The target is a bis(5'-nucleosyl)-tetraphosphatase (asymmetrical) from Bacillota, an enzyme that cleaves dinucleoside tetraphosphates. The site spans several strands and their neighboring loops, and mixes aromatic and aliphatic side chains with histidines, lysines and glutamates.

Target sequence: MKKEKSCGAIIFQWKKDELQFLVLKMQLGHFSFPKGHVEKDETEKETALREIKEETNLEVFIDTNFRKVITYSPFIGILKDVVFFVALYEKGEIIVQKEEVSEAFWLNEKETLNVLTHESDKECFKEALLYIKQHYQKGVNYHVFSN

Starting design, a 69-residue helical minibinder: SRVERVFREFAKILEANKERWLKGLEDFDDIFYAARKFVKENGLSKEERKEFRKLLMKMLREYIEEAKQ

Every structure and binding outcome here is computed rather than measured.

At the start, the binder's first helix lies against the target loop from Ser73 to Ile76. A binder loop runs past target Tyr72 and His118, the second helix presents acidic and aromatic side chains to the strands, and the second and third helices together surround target Leu28.

## Design 1: Phe28Tyr

With Phe28Tyr, the binder is expected to bind about as tightly as the starting design, so the mutation is not kept. Either ring, near the start of the second helix, rests against target Leu28 and His30. The added hydroxyl finds no steady partner and seems to be simply tolerated.

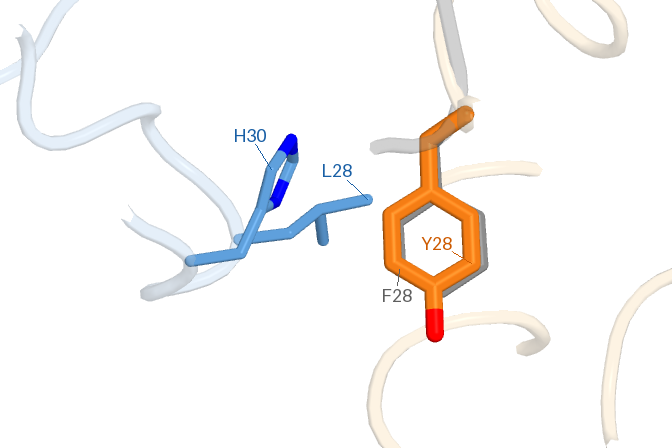
Phe28Tyr beside target Leu28 and His30, with the old side chain in gray, the new one in orange and target residues in blue. In every panel, a dashed line is a polar contact in that particular model; some don't hold up in repeat predictions, and the text doesn't count them.

## Design 2: Gly24Val, Tyr33Ser, Arg36Lys

With Gly24Val, Tyr33Ser and Arg36Lys, predicted binding comes out weaker than for the starting design. In the binder's loop, position 24 loses its backbone hydrogen bond to target His118. On the second helix, Ser33 replaces ring packing against target His37 with a hydrogen bond, and Lys36 fails to hold the arginine's salt bridge to target Glu100. Any of these could contribute, and all three mutations are dropped.

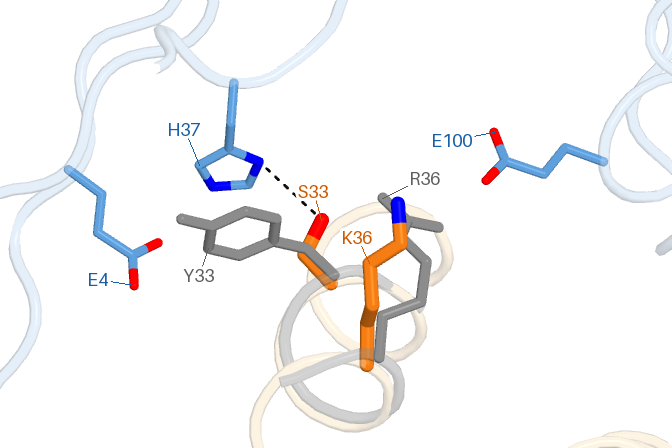
Tyr33Ser and Arg36Lys with target Glu4, His37 and Glu100.

## Design 3: Ala16Arg, Leu25Tyr, Asp29Tyr

Together, Ala16Arg, Leu25Tyr and Asp29Tyr leave predicted affinity about unchanged. Binder position 16 only grazes target Ile76 either way, while Tyr25 loses the leucine's contact with target Tyr72. Binder Tyr29 gives up a salt bridge to target Lys80, but lies against target Gly36 and His37 and hydrogen-bonds to the latter. Gains and losses may cancel, and the starting design stays.

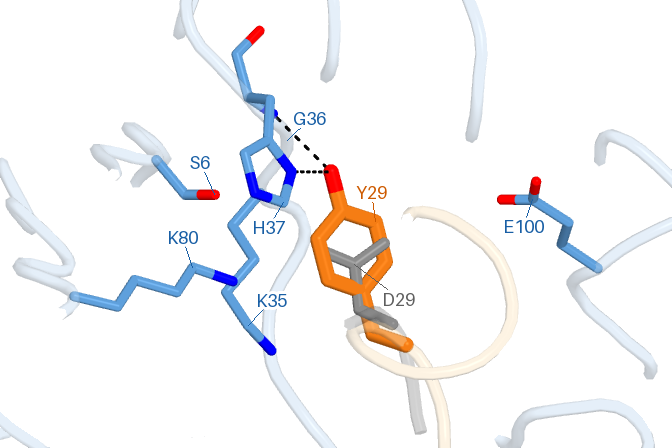
Asp29Tyr among target Lys35, Gly36, His37, Lys80 and Glu100.

## Design 4: Asn17Tyr, Arg53Lys, Ile64Tyr

With Asn17Tyr, Arg53Lys and Ile64Tyr, the binder is expected to bind less tightly, and none is kept. Binder Tyr17 retains a hydrogen bond to the backbone of target Ile76, but binder Arg20 nearby loses its hold on target Ser73, Phe75 and Ile76. On the third helix, Lys53 forms a salt bridge with target Glu99 in place of a backbone hydrogen bond and packing, and Tyr64 shifts from target Leu28 to Gly29. The bulky ring at 17 may displace Arg20, though that mutation is not tested alone.

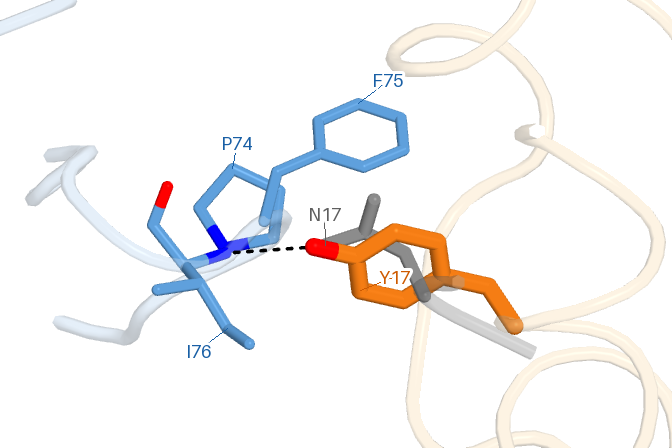
Asn17Tyr beside target Pro74, Phe75 and Ile76.

## Design 5: Asp30Thr

With Asp30Thr, modelled binding comes out weaker than for the starting design, which remains the best so far. Binder Asp30, on the second helix, forms a salt bridge with target Lys80 and a hydrogen bond with target Tyr72. Threonine touches target Pro74 and Phe75 and still hydrogen-bonds to Lys80, but loses both the charge pairing and the bond to Tyr72. A carboxylate seems valuable here, even with the target's negative Glu4 close by.

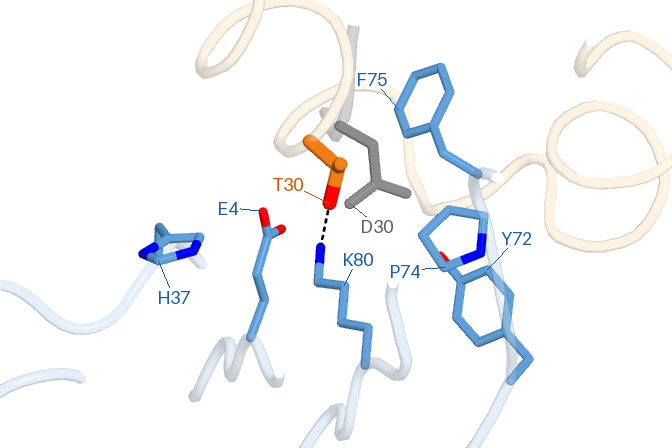
Asp30Thr with target Glu4, Tyr72, Pro74, Phe75 and Lys80.

## Design 6: Ile64Val

The Ile64Val mutation is predicted to make little difference to affinity and is not kept. Isoleucine, near the end of the third helix, reaches target Leu28, while the shorter valine makes no steady contact. Several other binder residues touch that leucine, which probably makes this contact expendable.

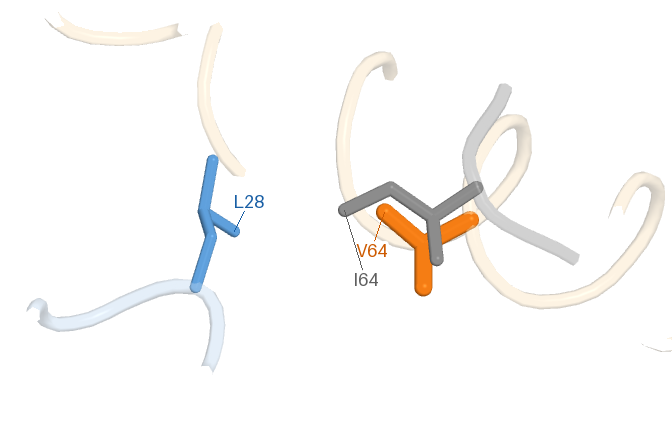
Ile64Val near target Leu28.

## Design 7: Met57Val

With Met57Val, the binder is expected to bind about as tightly as before, so methionine stays. Valine, also on the third helix, only brushes target Leu28, where methionine sits firmly against it. Binder Arg61 now contacts that leucine and may make up the difference.

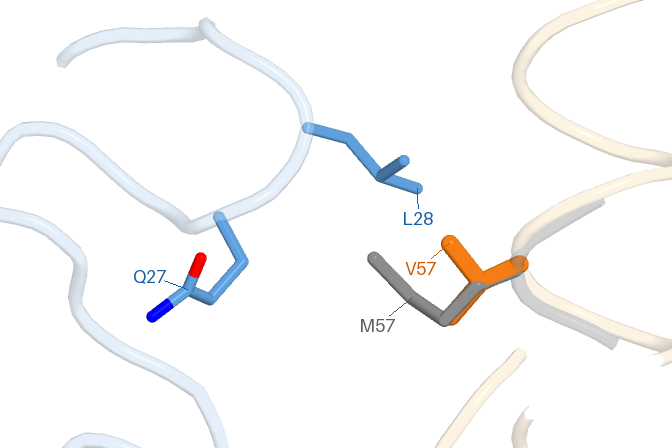
Met57Val near target Gln27 and Leu28.

## Design 8: Glu26Ala

With Glu26Ala, predicted binding comes out stronger, making this the best design so far. This binder loop position loses its backbone hydrogen bond to target His118, but keeps its contact with target Tyr72 and adds Pro74. In the first helix, Asn17 now also rests against target Ile76, and Trp21 against target Phe75. A small, uncharged side chain may let the binder settle closer to this largely nonpolar patch.

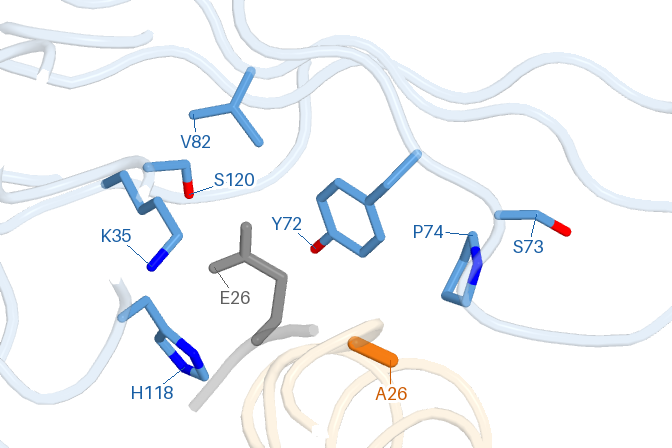
Glu26Ala with target Tyr72, Ser73, Pro74 and His118.

## Design 9: Asp29His

The Asp29His mutation leaves predicted affinity about level with the Glu26Ala design and is not carried forward. Binder Asp29 now pairs with target Lys35, but also sits near the like charge of target Glu100. Histidine exchanges that attraction and repulsion for a hydrogen bond to Glu100, apparently an even trade.

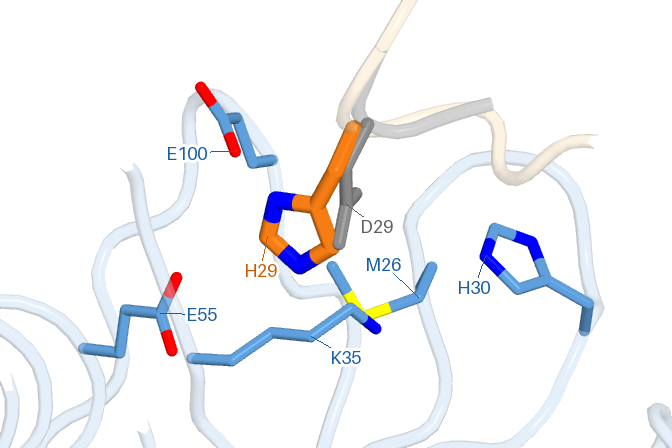
Asp29His with target His30, Lys35 and Glu100.

## Design 10: Ala16Asp

With Ala16Asp, the binder is expected to bind just about as tightly, and alanine stays. Both side chains are at the fringe of the interface on the first helix, scarcely reaching target Ile76, so the new charge probably has little to act on.

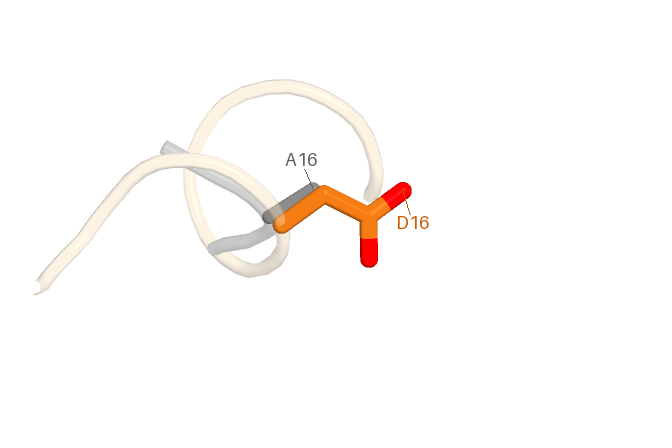
Ala16Asp, with no target residue close enough to be drawn.

## Design 11: Phe32Leu

With Phe32Leu, computed binding comes out about equal to the best design so far, which is unchanged. The ring on the second helix touches target Leu28, whereas leucine makes no lasting contact. Again, one member of the cluster around that target residue appears dispensable.

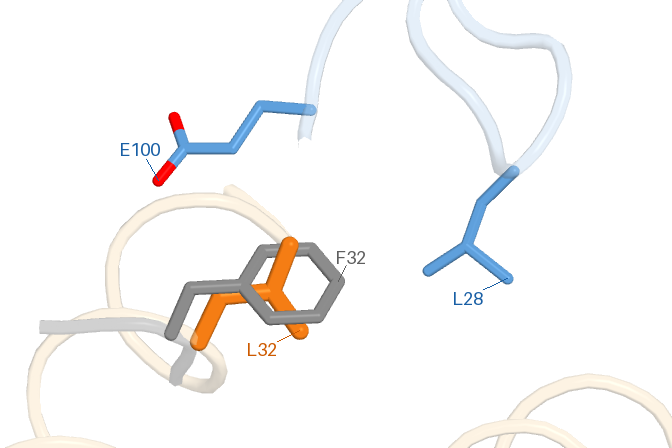
Phe32Leu near target Leu28 and Glu100.

## Design 12: Asp29Ser, Tyr33Arg, Ala34Met

The combination of Asp29Ser, Tyr33Arg and Ala34Met is predicted to compromise affinity severely and is discarded. All three lie on the second helix. Ser29 loses the salt bridge to target Lys35, Arg33 keeps contact with target His37 but not Glu4, and Met34 touches target Phe75 as alanine does. Elsewhere, binder Asn17 loses its packing with target Ile76, and binder Asp27 its hydrogen bond to target His30. Crowding by methionine or a positive charge near the target's lysines could be involved, but the contacts do not fully explain so large a drop.

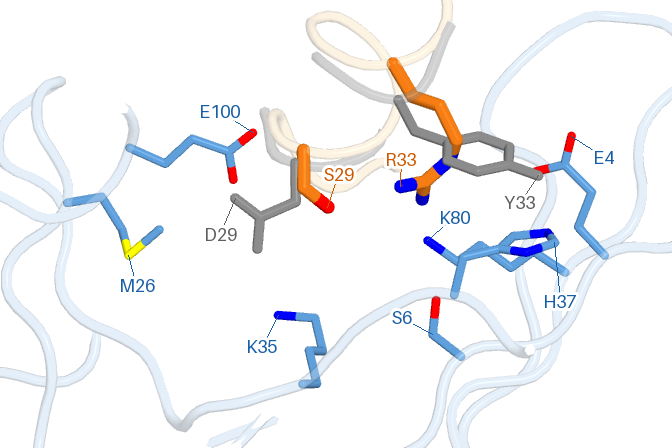
Tyr33Arg and Asp29Ser with target Glu4, Lys35, His37, Lys80 and Glu100.

## Design 13: Asp27Asn

With Asp27Asn, the binder is expected to bind about as well as the best design so far, so aspartate stays. In the binder's loop, Asp27 forms a salt bridge with target Lys35 and a hydrogen bond with target His30. The neutral amide instead hydrogen-bonds to target Tyr72 and His118, and these new partners seem to compensate.

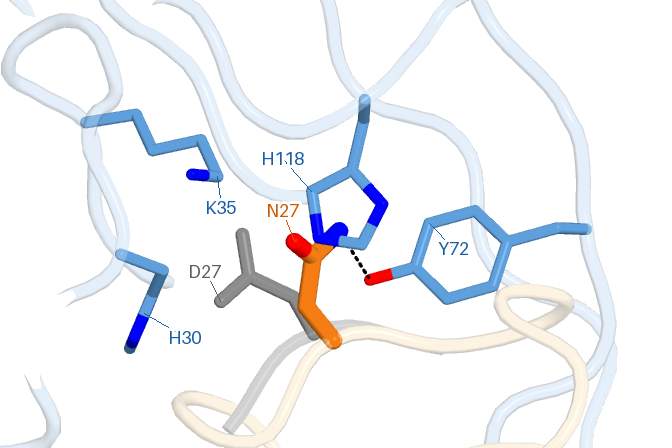
Asp27Asn among target His30, Lys35, Tyr72 and His118.

## Design 14: Asp29Ser

With Asp29Ser alone, predicted binding comes out about equal to the best design so far, and the mutation is not kept. Serine loses the salt bridge to target Lys35 but also escapes the repulsion from target Glu100. This suggests that the large drop in design 12 involves Tyr33Arg, Ala34Met or the way the mutations combine.

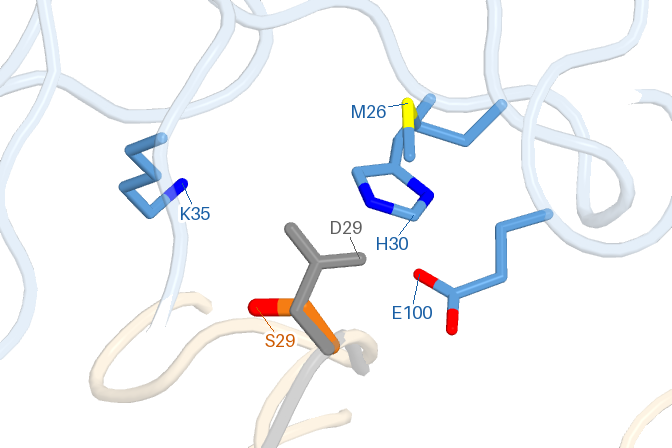
Asp29Ser with target His30, Lys35 and Glu100.

## Design 15: Ile64Leu

The Ile64Leu mutation is predicted to spare affinity without improving it, so isoleucine stays. Both side chains reach target Leu28 from the third helix, as might be expected of two hydrophobic residues of equal size.

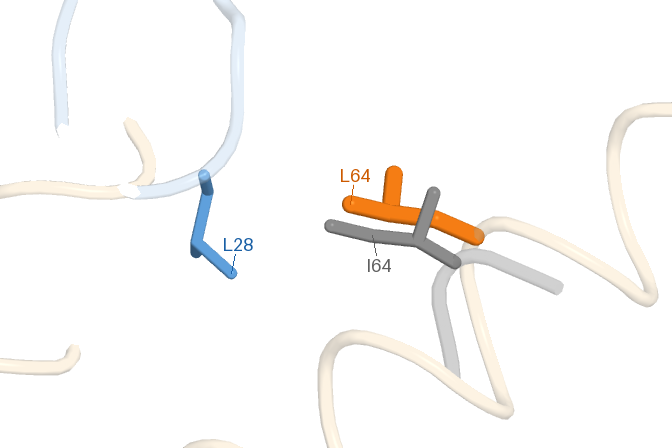
Ile64Leu beside target Leu28.

## Design 16: Leu25Arg

With Leu25Arg, the binder is expected to bind more tightly, and this becomes the best design so far. Leucine in the binder's loop only skims target Tyr72 and Ser73. Arginine lies along target Tyr72 and His118, hydrogen-bonds to target Ser120 and forms a salt bridge with target Asp121, while its backbone bonds to His118. Reaching these polar partners appears to outweigh the nearby positive charge of target Lys35.

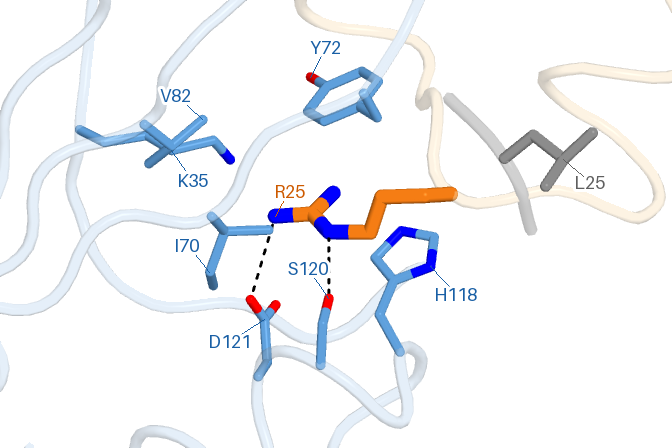
Leu25Arg with target Lys35, Tyr72, His118, Ser120 and Asp121.

## Design 17: Trp21Tyr, Arg25Lys, Phe28Tyr

With Trp21Tyr, Arg25Lys and Phe28Tyr, predicted binding comes out stronger than for the Leu25Arg design, and all three are carried forward. Binder Tyr21 keeps a hydrogen bond to the backbone of target Pro74 and shifts its packing from Phe75 to that proline. Lys25 loses the arginine's network and hardly reaches target Tyr72, while Tyr28 stays on target Leu28 but leaves His30.

Elsewhere, binder Arg20, Asp29 and Asp30 gain contacts with target Pro74, His30 and Lys80, respectively. The binder may be seating slightly differently, but the contacts do not clearly explain the gain, and no single mutation can be credited. The arginine's network is evidently not essential in this combination.

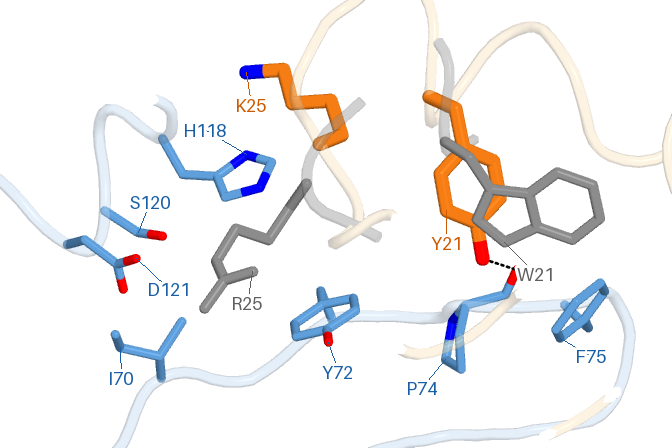
Arg25Lys and Trp21Tyr with target Tyr72, Pro74, Phe75, His118, Ser120 and Asp121.

## Design 18: Gly24Asn

The Gly24Asn mutation leaves predicted affinity about the same and is not kept. Glycine in the binder's loop now only brushes target His118, and asparagine comes just within reach of target Thr117 and His118 without forming a steady bond.

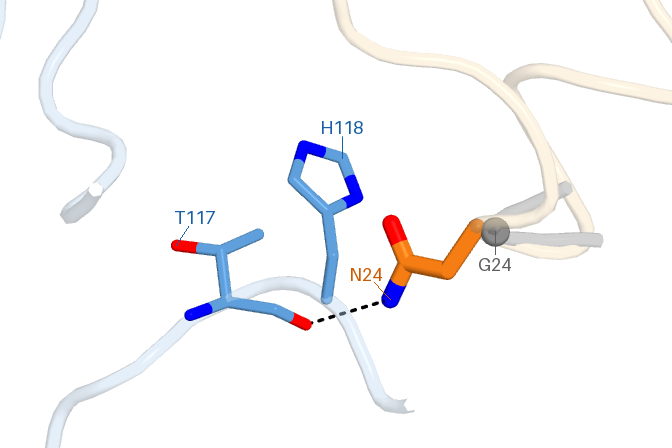
Gly24Asn near target Thr117 and His118.

## Design 19: Ala16Ser, Asp30Leu, Ile64Val

With Ala16Ser, Asp30Leu and Ile64Val, the binder is expected to bind far less tightly, and all three are dropped. The modelled complex is too uncertain for new contacts to be read. Leucine at 30 cannot supply the aspartate's salt bridge to target Lys80 or hydrogen bond to target Tyr72. That makes it the likeliest cause, since Asp30Thr also weakens predicted binding, while Ile64Val and another change at 16 are tolerated in earlier designs. It is not isolated here, however.

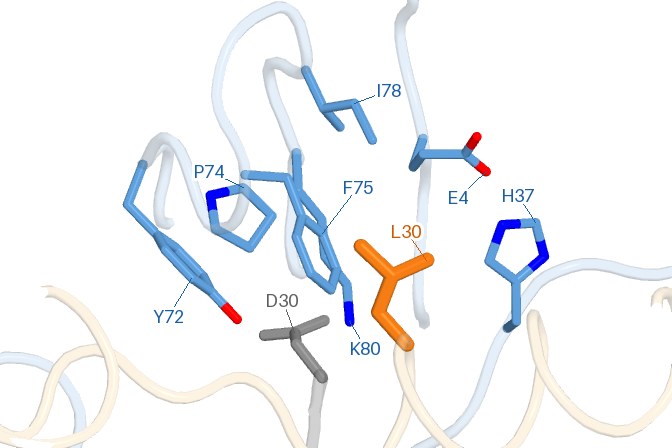
Asp30Leu with target Glu4, Tyr72, Pro74, Phe75 and Lys80.

## The final design

The overall best is design 17, which differs from the start by Trp21Tyr, Leu25Lys, Glu26Ala and Phe28Tyr. Its interface is modelled with confidence, and it is predicted to bind far more tightly than the starting design.

Final sequence: SRVERVFREFAKILEANKERYLKGKADYDDIFYAARKFVKENGLSKEERKEFRKLLMKMLREYIEEAKQ

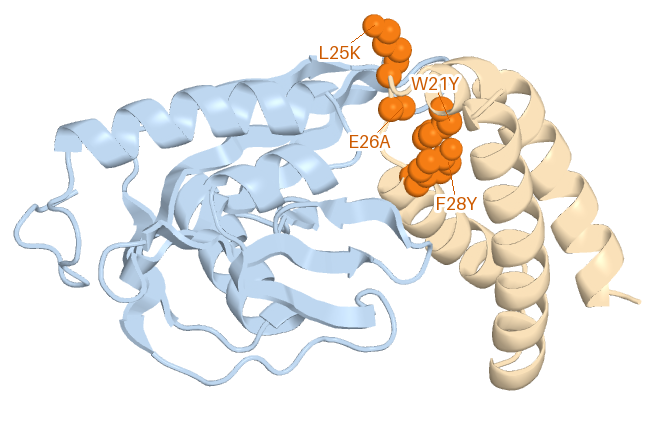
The final complex, with the target in pale blue, the binder in pale orange and the side chains that differ from the start as orange spheres.

## What this target wants

The predictions favor a binder that fits closely along the target from Tyr72 to Ile76. Binder Ile13, Asn17, Arg20, Tyr21 and Ala34 cover this stretch with nonpolar contacts and, in the case of Asn17, Arg20 and Tyr21, hydrogen bonds to its backbone. At binder position 26, small, uncharged alanine is favored over glutamate. The clearest side chain to preserve is binder Asp30, which links target Lys80 and Tyr72. At binder position 25, arginine is favored over leucine, although the best combination carries a lysine that makes little contact.

Target Leu28 is cradled by binder positions 28, 32, 57, 60 and 64, where aromatic or aliphatic residues suit it and trimming 32, 57 or 64 individually costs little in the predictions. Binder positions 27 and 29 pair with target Lys35 but accept neutral polar replacements, and position 16 appears permissive.

The main thing to avoid is removing the carboxylate at binder position 30. The predictions also argue, less firmly, for keeping binder Tyr33 against target His37, Arg36 and Arg53 by target Glu100 and Glu99, and compact residues at 17 and 34, since these are changed only in combinations that weaken predicted binding.